# Reading a Nanobody Interface on a DUF7674 Domain

## The target and its site

The target is a DUF7674 domain-containing protein from Flavobacteriaceae, and the sequence used here may be one domain of it. DUF stands for "domain of unknown function".

Target sequence: MFLSLNIVCNMKIKKIDIIFQESEVEQVFQKLISDWNELTDFYNKEVKFDYEDPSDRLAYIDIADISRFIVDKKKLGQTENFETFFKNVEELMIFGDDYVKNLIVVGLFEGIQNIGGSEIDYYKSFDKWLKTNSLKAWKNLIDSWEGLDWKKTN

The site is mostly helical. One stretch runs from Met93 to Asn114 and mixes greasy residues (Val105, Val106) with polar and charged ones (Asp98, Lys101, Asn102, Glu110). A second runs from Asn133 to Lys151 and includes Lys136, Ala137, Asn140, Leu141 and two large aromatics, Trp145 and Trp150. Tyr60 sits at one edge, and the loop residues Lys152 to Asn154 at another.

The binder is a nanobody, which meets its target mainly through three loops, CDR1, CDR2 and CDR3.

Starting binder sequence: QVQLVESGGGLVQAGGSLRLSCAASGYTFSLLGFGWFRQAPGKEREGVAAMRWIDGSTLYADSVKGRFTISRDKGKNTVYLQMDSLKPEDTATYYCAALYLTSDFGVEIQWGQGTQVTVSS

Predicted structure:
């Protein structure tokens, strides 16, 4: 996320475009938290309220908090809402633009894998909730970092 | 489209140091990481070092641990390979590679053109 200041500058957009982009980001988070009261409370109390100006929102910092929430629930075995949550993630990956797709994969999924680390079995234990696109992205993240064997050549 | 520009190769005596650079440009979505690879004549290309872009974590081949360091420049899409205590067996063409996410959630690799490192006795 700290590296994204240059990405934000390279995606530099007018104030109107920034407001539009912020509206889309809020819709992503509203989709992610839907149908899960405890996550919605966490988001509203711990994630969302720290921004005085909507244009200051850093989605990659916010999504990392969601990743931590998911890891904490996984560690406690409190996964009854995971089916619906990952269904909503899959829908965001199907219908979202490249920004939304990157936020999910590089933000949410990498966040869960990094924060969870050795404390959860991210290698296989999420497979039952992951759908076509989310499973593909999830597995490709793991495979790309589990060795130095990048076999594709130009 | 990702573009990679490598520099810093050359001839150096054993025990010496070199610093390779790789600048990436042209991407508009998720850059997952960078890797340095090398290929000596008659050998298969082998991974040397990699860095995950989002958190800066690193991975090294056993043959270079403690001698080589992958790093990045703050605020730039540039990665470096600091090579210290070089040995003749480090002689190879060194390639940087960028790992990035495609819109269909595949992973693509873009390779640089390579830069020669020659370590003399």

Residues are numbered sequentially along each chain, not by an antibody scheme. Every structure and every binding effect described here is computed; none has been measured in a laboratory. Each candidate is compared with the incumbent, the best design so far, which at first is the starting binder.

## The CDR3 tip and the loops beside it

What happens if the acid near the tip of CDR3 becomes an aromatic? The mutation is D104Y. In the incumbent, the binder's Asp104 forms a salt bridge with the target's Lys136, and its backbone hydrogen-bonds to the same lysine.

Predicted affinity falls sharply, and the incumbent stays. The model finds no reliable placement for Tyr104. A likely reason is charge: tyrosine cannot replace aspartate's negative charge opposite a lysine.

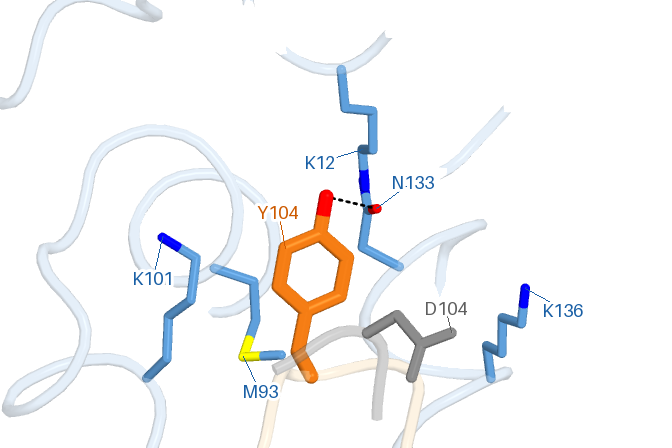
D104Y in close-up, with the old side chain in gray, the new one in orange and target residues Lys12, Met93, Lys101, Asn133 and Lys136 in blue. In every panel, a dashed line is a polar contact in that particular model; the text follows the consensus of the predictions, so the two can differ.

Can two residues at the margins take on more bulk? The candidate is S30I + E108Y. Ser30, in CDR1, only grazes the target's Asn102 and Val106, while Glu108, in CDR3, has no lasting contact with the target.

This candidate also drops far below the incumbent in predicted affinity, so neither mutation is kept. No trustworthy pose emerges for either new side chain. The contacts at stake are too slight to explain so large a fall, and the pair cannot be told apart.

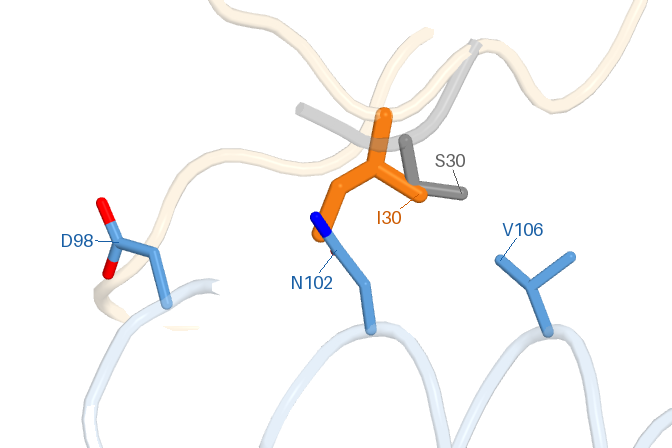
S30I, with the variant laid onto the earlier design's pose, near target residues Asp98, Asn102 and Val106.

How much depends on a CDR2 isoleucine and a CDR3 phenylalanine? The candidate is I54E + F105G. Ile54 rests against the target's Val106. Phe105 nestles among Met93, Lys101, Val105, Asn133 and Ala137, and its backbone hydrogen-bonds to Asn140.

Predicted affinity falls sharply and the incumbent holds its place. Again the model commits to no pose. Glycine has no side chain to fill the space Phe105 occupies, which may account for much of the loss, though the change at 54 could contribute.

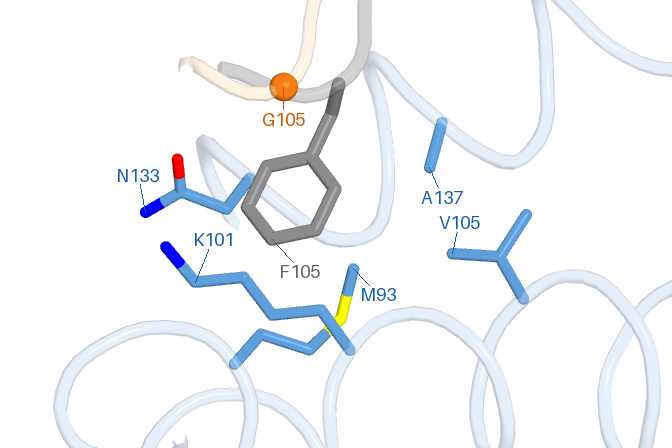
F105G, with the variant laid onto the earlier design's pose, near target residues Met93, Lys101, Val105, Asn133 and Ala137.

## The polar patch under CDR2

Does CDR2 need its long, charged arginine? The mutation is R52S. Arg52 hydrogen-bonds to the target's Asn114 and lies against Trp145.

With serine there, predicted affinity falls sharply; the incumbent is unchanged. No dependable pose is found. Serine is probably too short to replace both contacts at once, and here the mutation stands alone, so the fall belongs to it.

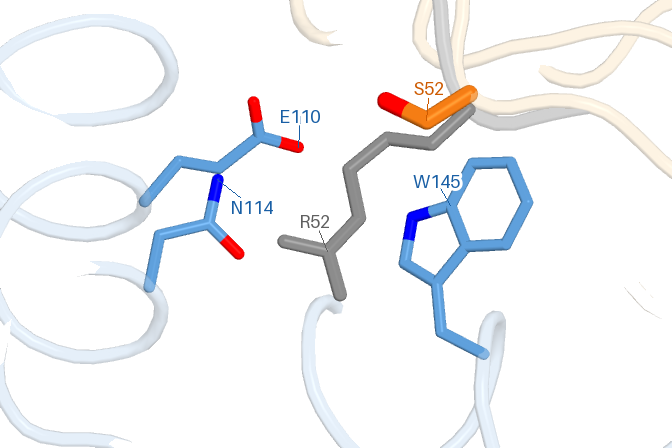
R52S, with the variant laid onto the earlier design's pose, near target residues Glu110, Asn114 and Trp145.

What if Ile54 becomes small and polar while a CDR3 isoleucine changes shape? The candidate is I54S + I109L. Ile54 still sits against Val106, and Ile109 against Trp150.

Predicted affinity rises, and this candidate becomes the new incumbent. Ser54 now hydrogen-bonds to the target's Glu110, while Leu109 keeps the contact with Trp150. A polar side chain plausibly suits the glutamate better than a greasy one, but the two mutations arrive together and share the credit.

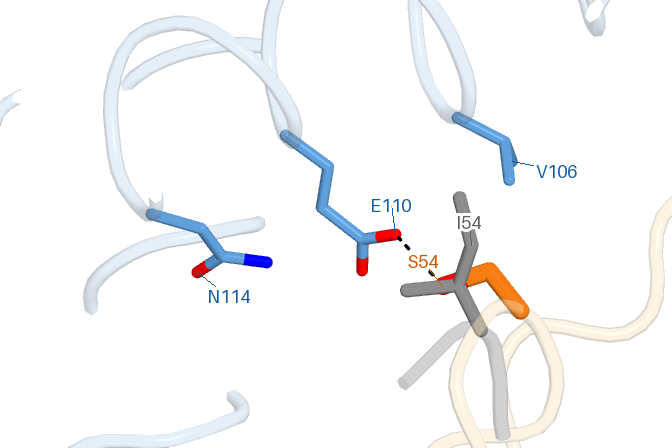
I54S in close-up, near target residues Val106, Glu110 and Asn114.

## CDR1, CDR2 and the helix faces

Can CDR1 gain from two small polar changes? The candidate is S30N + G33S. Ser30 makes only glancing contact with Asn102, and Gly33 does the same with Trp145 and Trp150.

Predicted affinity rises again, and both mutations carry forward. Asn30 still only brushes Asn102 and Val106, but Ser33 now rests against Trp145. The whole pose shifts: the binder's Phe29 meets Tyr60 and Leu32 meets Leu141, while Arg52 gives up a salt bridge with Glu110. Ser33 has a side chain to offer where glycine has none, which may help, though the shift makes any single cause uncertain.

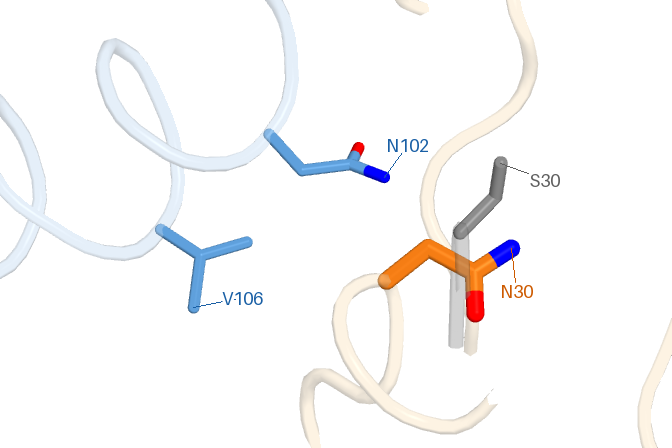
S30N in close-up, near target residues Asn102 and Val106.

Will a neutral side chain do at 52 if its CDR2 neighbor is reshaped too? The candidate is R52Q + L59I. Arg52 hydrogen-bonds to Asn114 and lies against Trp145; Leu59 covers Trp145, Trp150 and Lys151.

Predicted affinity falls sharply, so the incumbent remains. Gln52 keeps Trp145 but hydrogen-bonds to Glu110 instead of Asn114, Ile59 retains only Trp150, and the binder's Ser54 loses its own bond to Asn114. The narrower contact around the tryptophans and Asn114 fits the fall, without showing which mutation matters more.

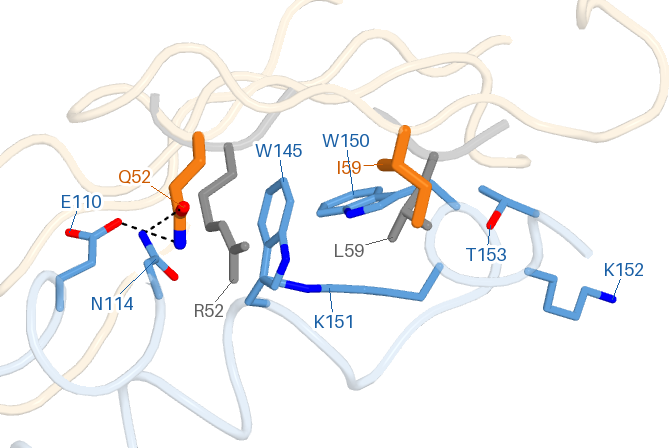
R52Q and L59I in close-up, near target residues Glu110, Asn114, Trp145, Trp150, Lys151, Lys152 and Thr153.

What about serine at 52 in this newer background, alongside an added acid in CDR3? The candidate is R52S + S103D. Arg52 has the same contacts as before, and Ser103 hydrogen-bonds to the target's Asp98.

The result is another sharp fall in predicted affinity, and nothing is carried forward. Neither new residue settles into a credible pose. Asp103 would put one negative charge near another, a plausible handicap, but R52S already fares badly by itself in the earlier background.

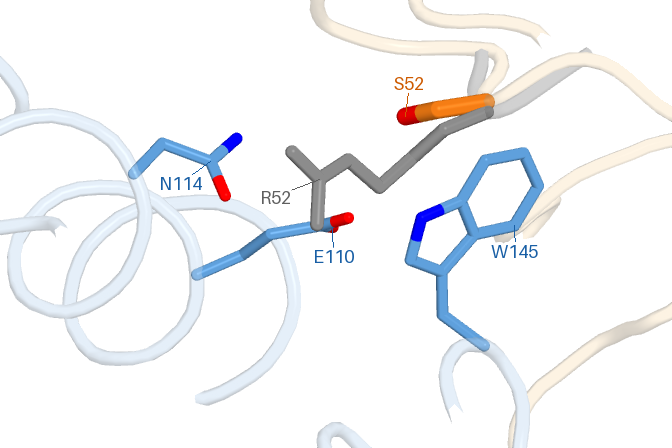
R52S, with the variant laid onto the earlier design's pose, near target residues Glu110, Asn114 and Trp145.

Could a charged residue take the place of Phe105? The candidate is L59I + F105E. Leu59 spans Trp145, Trp150 and Lys151. Phe105 keeps its pocket of Met93, Lys101, Val105, Asn133 and Ala137, plus its backbone bond to Asn140.

Predicted affinity falls sharply, and the incumbent survives. The model offers no convincing pose. Glutamate lacks phenylalanine's greasy bulk, a likely problem beside Met93, Val105 and Ala137, although L59I may also play a part.

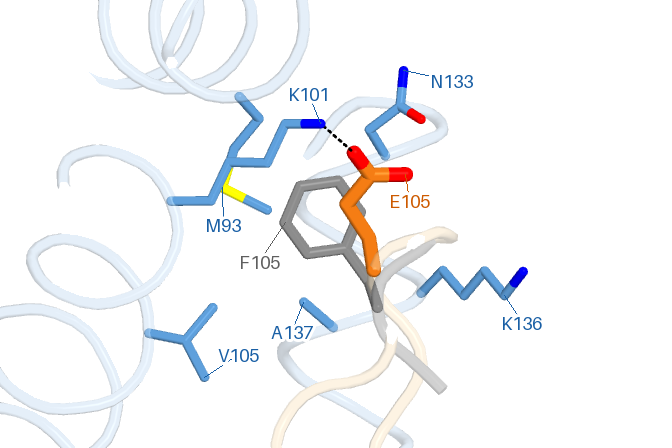
F105E in close-up, near target residues Met93, Lys101, Val105, Asn133, Lys136 and Ala137.

## The aromatic edge and the tryptophan pair

Does a larger aromatic in CDR1 help, together with a polar residue in CDR3? The candidate is F29W + G106N. Phe29 leans on Tyr60, and Gly106 comes only marginally close to Lys136 and Asn140.

Predicted affinity stays about level, so the incumbent is kept and neither mutation goes forward. Trp29 reaches Tyr99 as well as Tyr60, and Asn106 hydrogen-bonds to Lys136, but the binder's Asp104 loses its salt bridge with that lysine. Gains and loss may roughly cancel.

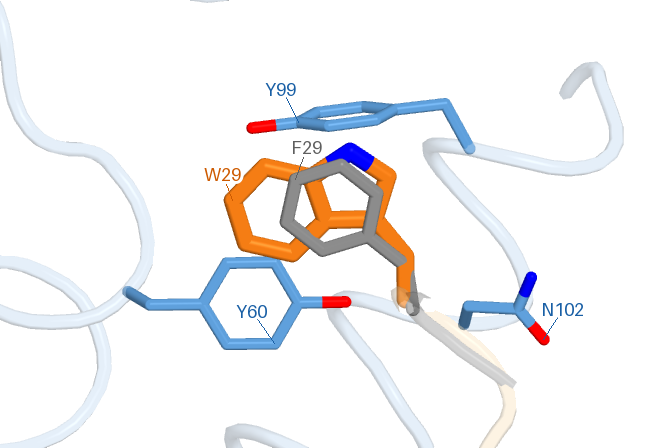
F29W in close-up, near target residues Tyr60, Tyr99 and Asn102.

Is there room for a bigger greasy residue between the loops and the tryptophans? The mutation is A50I, in CDR2. Ala50 touches both Trp145 and Trp150.

Predicted affinity falls plainly, though not as steeply as in the sharpest failures, and alanine stays. Ile50 keeps Trp150 but loses Trp145. Ser33 also loses Trp145, and Val107 loses Ser144, while Arg52, Ala97 and Leu99 pick up contacts. The extra bulk probably crowds its neighbors.

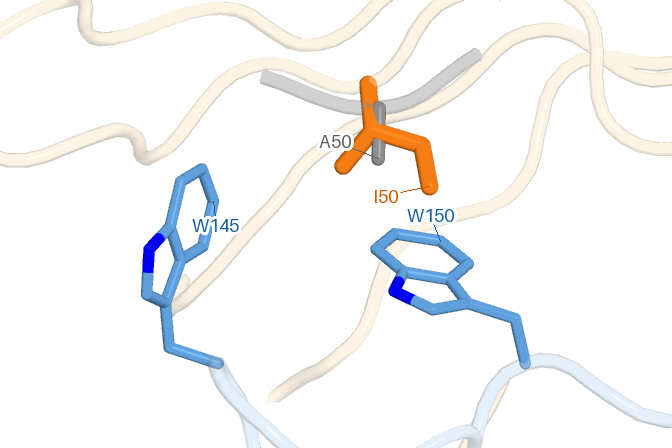
A50I in close-up, near target residues Trp145 and Trp150.

Can a positive charge exploit the target's Asp98? The candidate is L59I + S103K. Leu59 covers Trp145, Trp150 and Lys151, and Ser103 hydrogen-bonds to Asp98.

Predicted affinity falls sharply, and the incumbent stands. Yet Ile59 keeps all three of its partners, and Lys103 forms the salt bridge with Asp98 that its charge suggests. The contacts do not explain this result, and a salt bridge clearly does not guarantee a better prediction.

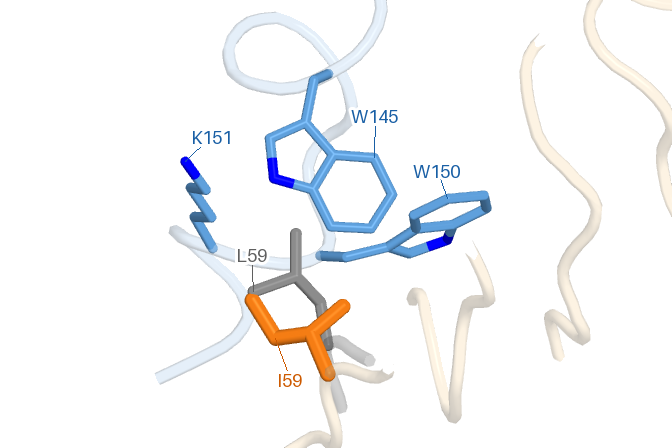
L59I in close-up, near target residues Trp145, Trp150 and Lys151.

## CDR3 toward the chain end, and the CDR1 core

What if a CDR3 leucine becomes a long, charged residue? The candidate is L99R + L101I. Leu99 scarcely meets Ser144, while Leu101 sits against Val105.

Predicted affinity rises, and this becomes the incumbent. The side chain of Arg99 hydrogen-bonds to the backbone of Trp150 and Lys152 and lies along Ser144. Ile101 keeps Val105, Phe105 adds Lys136, and Leu109 adds Thr153. Arginine can form hydrogen bonds that leucine cannot, a likely source of the gain, though L101I comes with it.

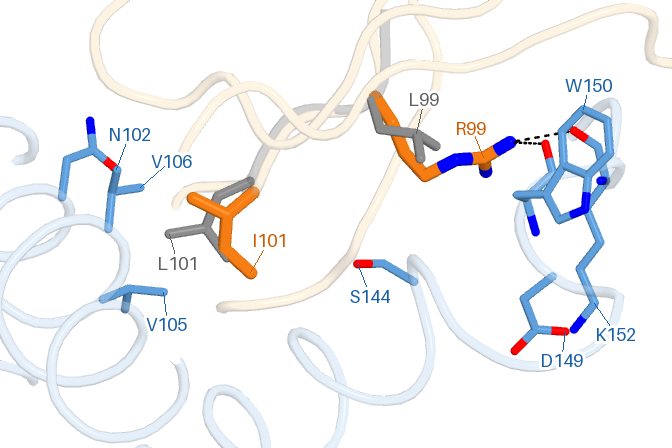
L99R and L101I in close-up, near target residues Asn102, Val105, Val106, Ser144, Asp149, Trp150 and Lys152.

Can two greasy CDR1 residues be exchanged for others? The candidate is F29L + L32Y. Phe29 rests on Tyr60, and Leu32 on Leu141.

Predicted affinity falls sharply, and both mutations are dropped. Leu29 and Tyr32 each end up without a stable target contact, and Ser54 no longer lies against Glu110. Tyrosine is bulkier and more polar than leucine, which may suit Leu141 poorly, but the pair is not separated.

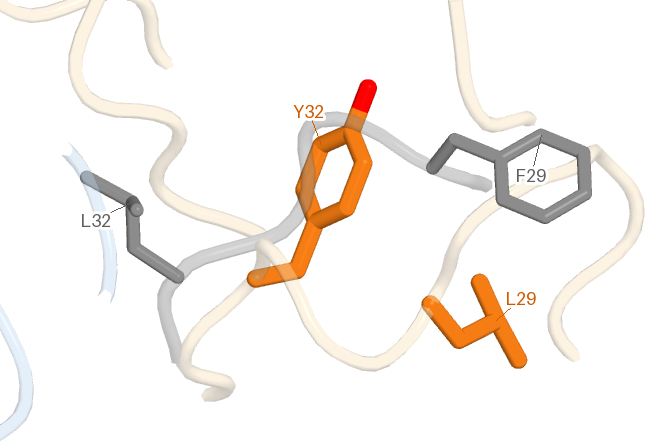
L32Y and F29L, with the old binder laid onto the new pose and no target residue close enough to be drawn.

And if Phe29 is cut back to alanine while a distant acid changes sign? The candidate is F29A + E108K. Phe29 sits on Tyr60; Glu108 has no lasting target contact.

Predicted affinity rises, and both mutations are carried forward. Ala29 only skims Tyr60, Asn102 and Val106, and Lys108 still touches nothing steadily. The contacts do not explain the gain, nor which mutation brings it.

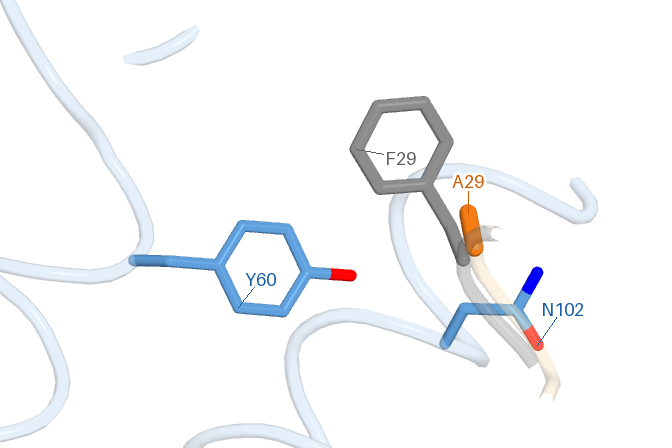
F29A in close-up, near target residues Tyr60 and Asn102.

Can a CDR1 residue that never meets the target still matter? The mutation is F34R. Phe34 has no steady contact with the target.

Predicted affinity rises, and F34R joins the incumbent. Arg34 makes no target contact either, but Ser103 now hydrogen-bonds to Asp98. The effect may be indirect, passing through the binder, though the contacts do not show how.

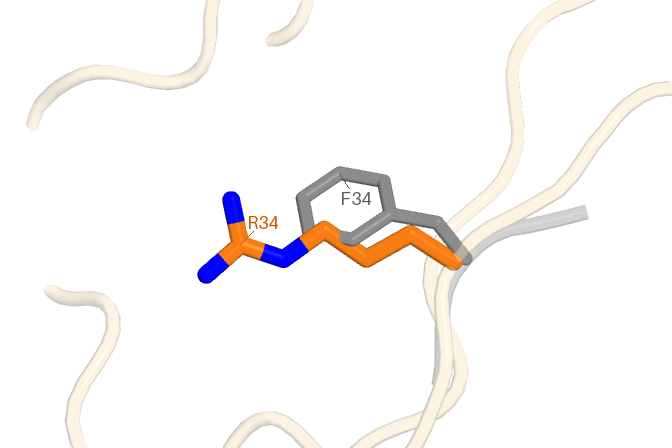
F34R in close-up, with no target residue close enough to be drawn.

This last candidate is the best design overall, and its predicted affinity is far above that of the starting binder.

Final binder sequence: QVQLVESGGGLVQAGGSLRLSCAASGYTANLLSRGWFRQAPGKEREGVAAMRWSDGSTLYADSVKGRFTISRDKGKNTVYLQMDSLKPEDTATYYCAARYITSDFGVKLQWGQGTQVTVSS

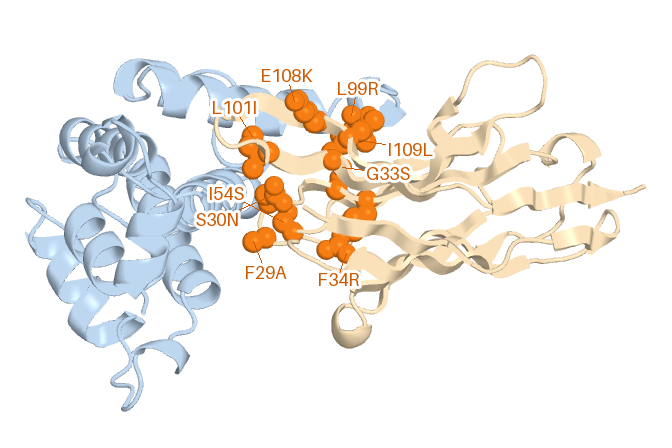
The whole final complex, with the target in pale blue, the binder in pale orange and the side chains that differ from the start as orange spheres.

## What this target wants from a binder

The predictions favor a large aromatic at 105, set among Met93, Val105 and Ala137. Glycine and glutamate both fare badly there, though each comes with a second mutation. Nearby, they favor Asp104 facing Lys136. Its backbone bond persists in the final design even though the salt bridge does not, so charge may be only part of its value.

Under CDR2, Arg52 is the clearest requirement: serine fails there alone, and glutamine fails in company. Small polar Ser54 suits Glu110 and Asn114. Against the tryptophans, the predictions favor a small residue at 50 and leucine at 59, where isoleucine appears only in failing pairs and is never tested alone. Ser33 adds a modest contact with Trp145.

In CDR3, a long hydrogen-bonding side chain at 99 can reach the backbone near the chain end, and a greasy residue at 101 keeps Val105. Ser103 looks preferable to either charge tried there, again only in pairs. In CDR1, Leu32 matches Leu141, while position 29 appears tolerant, since tryptophan holds level and alanine appears in a winning pair.

The things to avoid are lost bulk or added charge at 105, extra bulk at 50 and a shortened side chain at 52. Positions without target contact also deserve attention, because F34R alone raises the predicted affinity.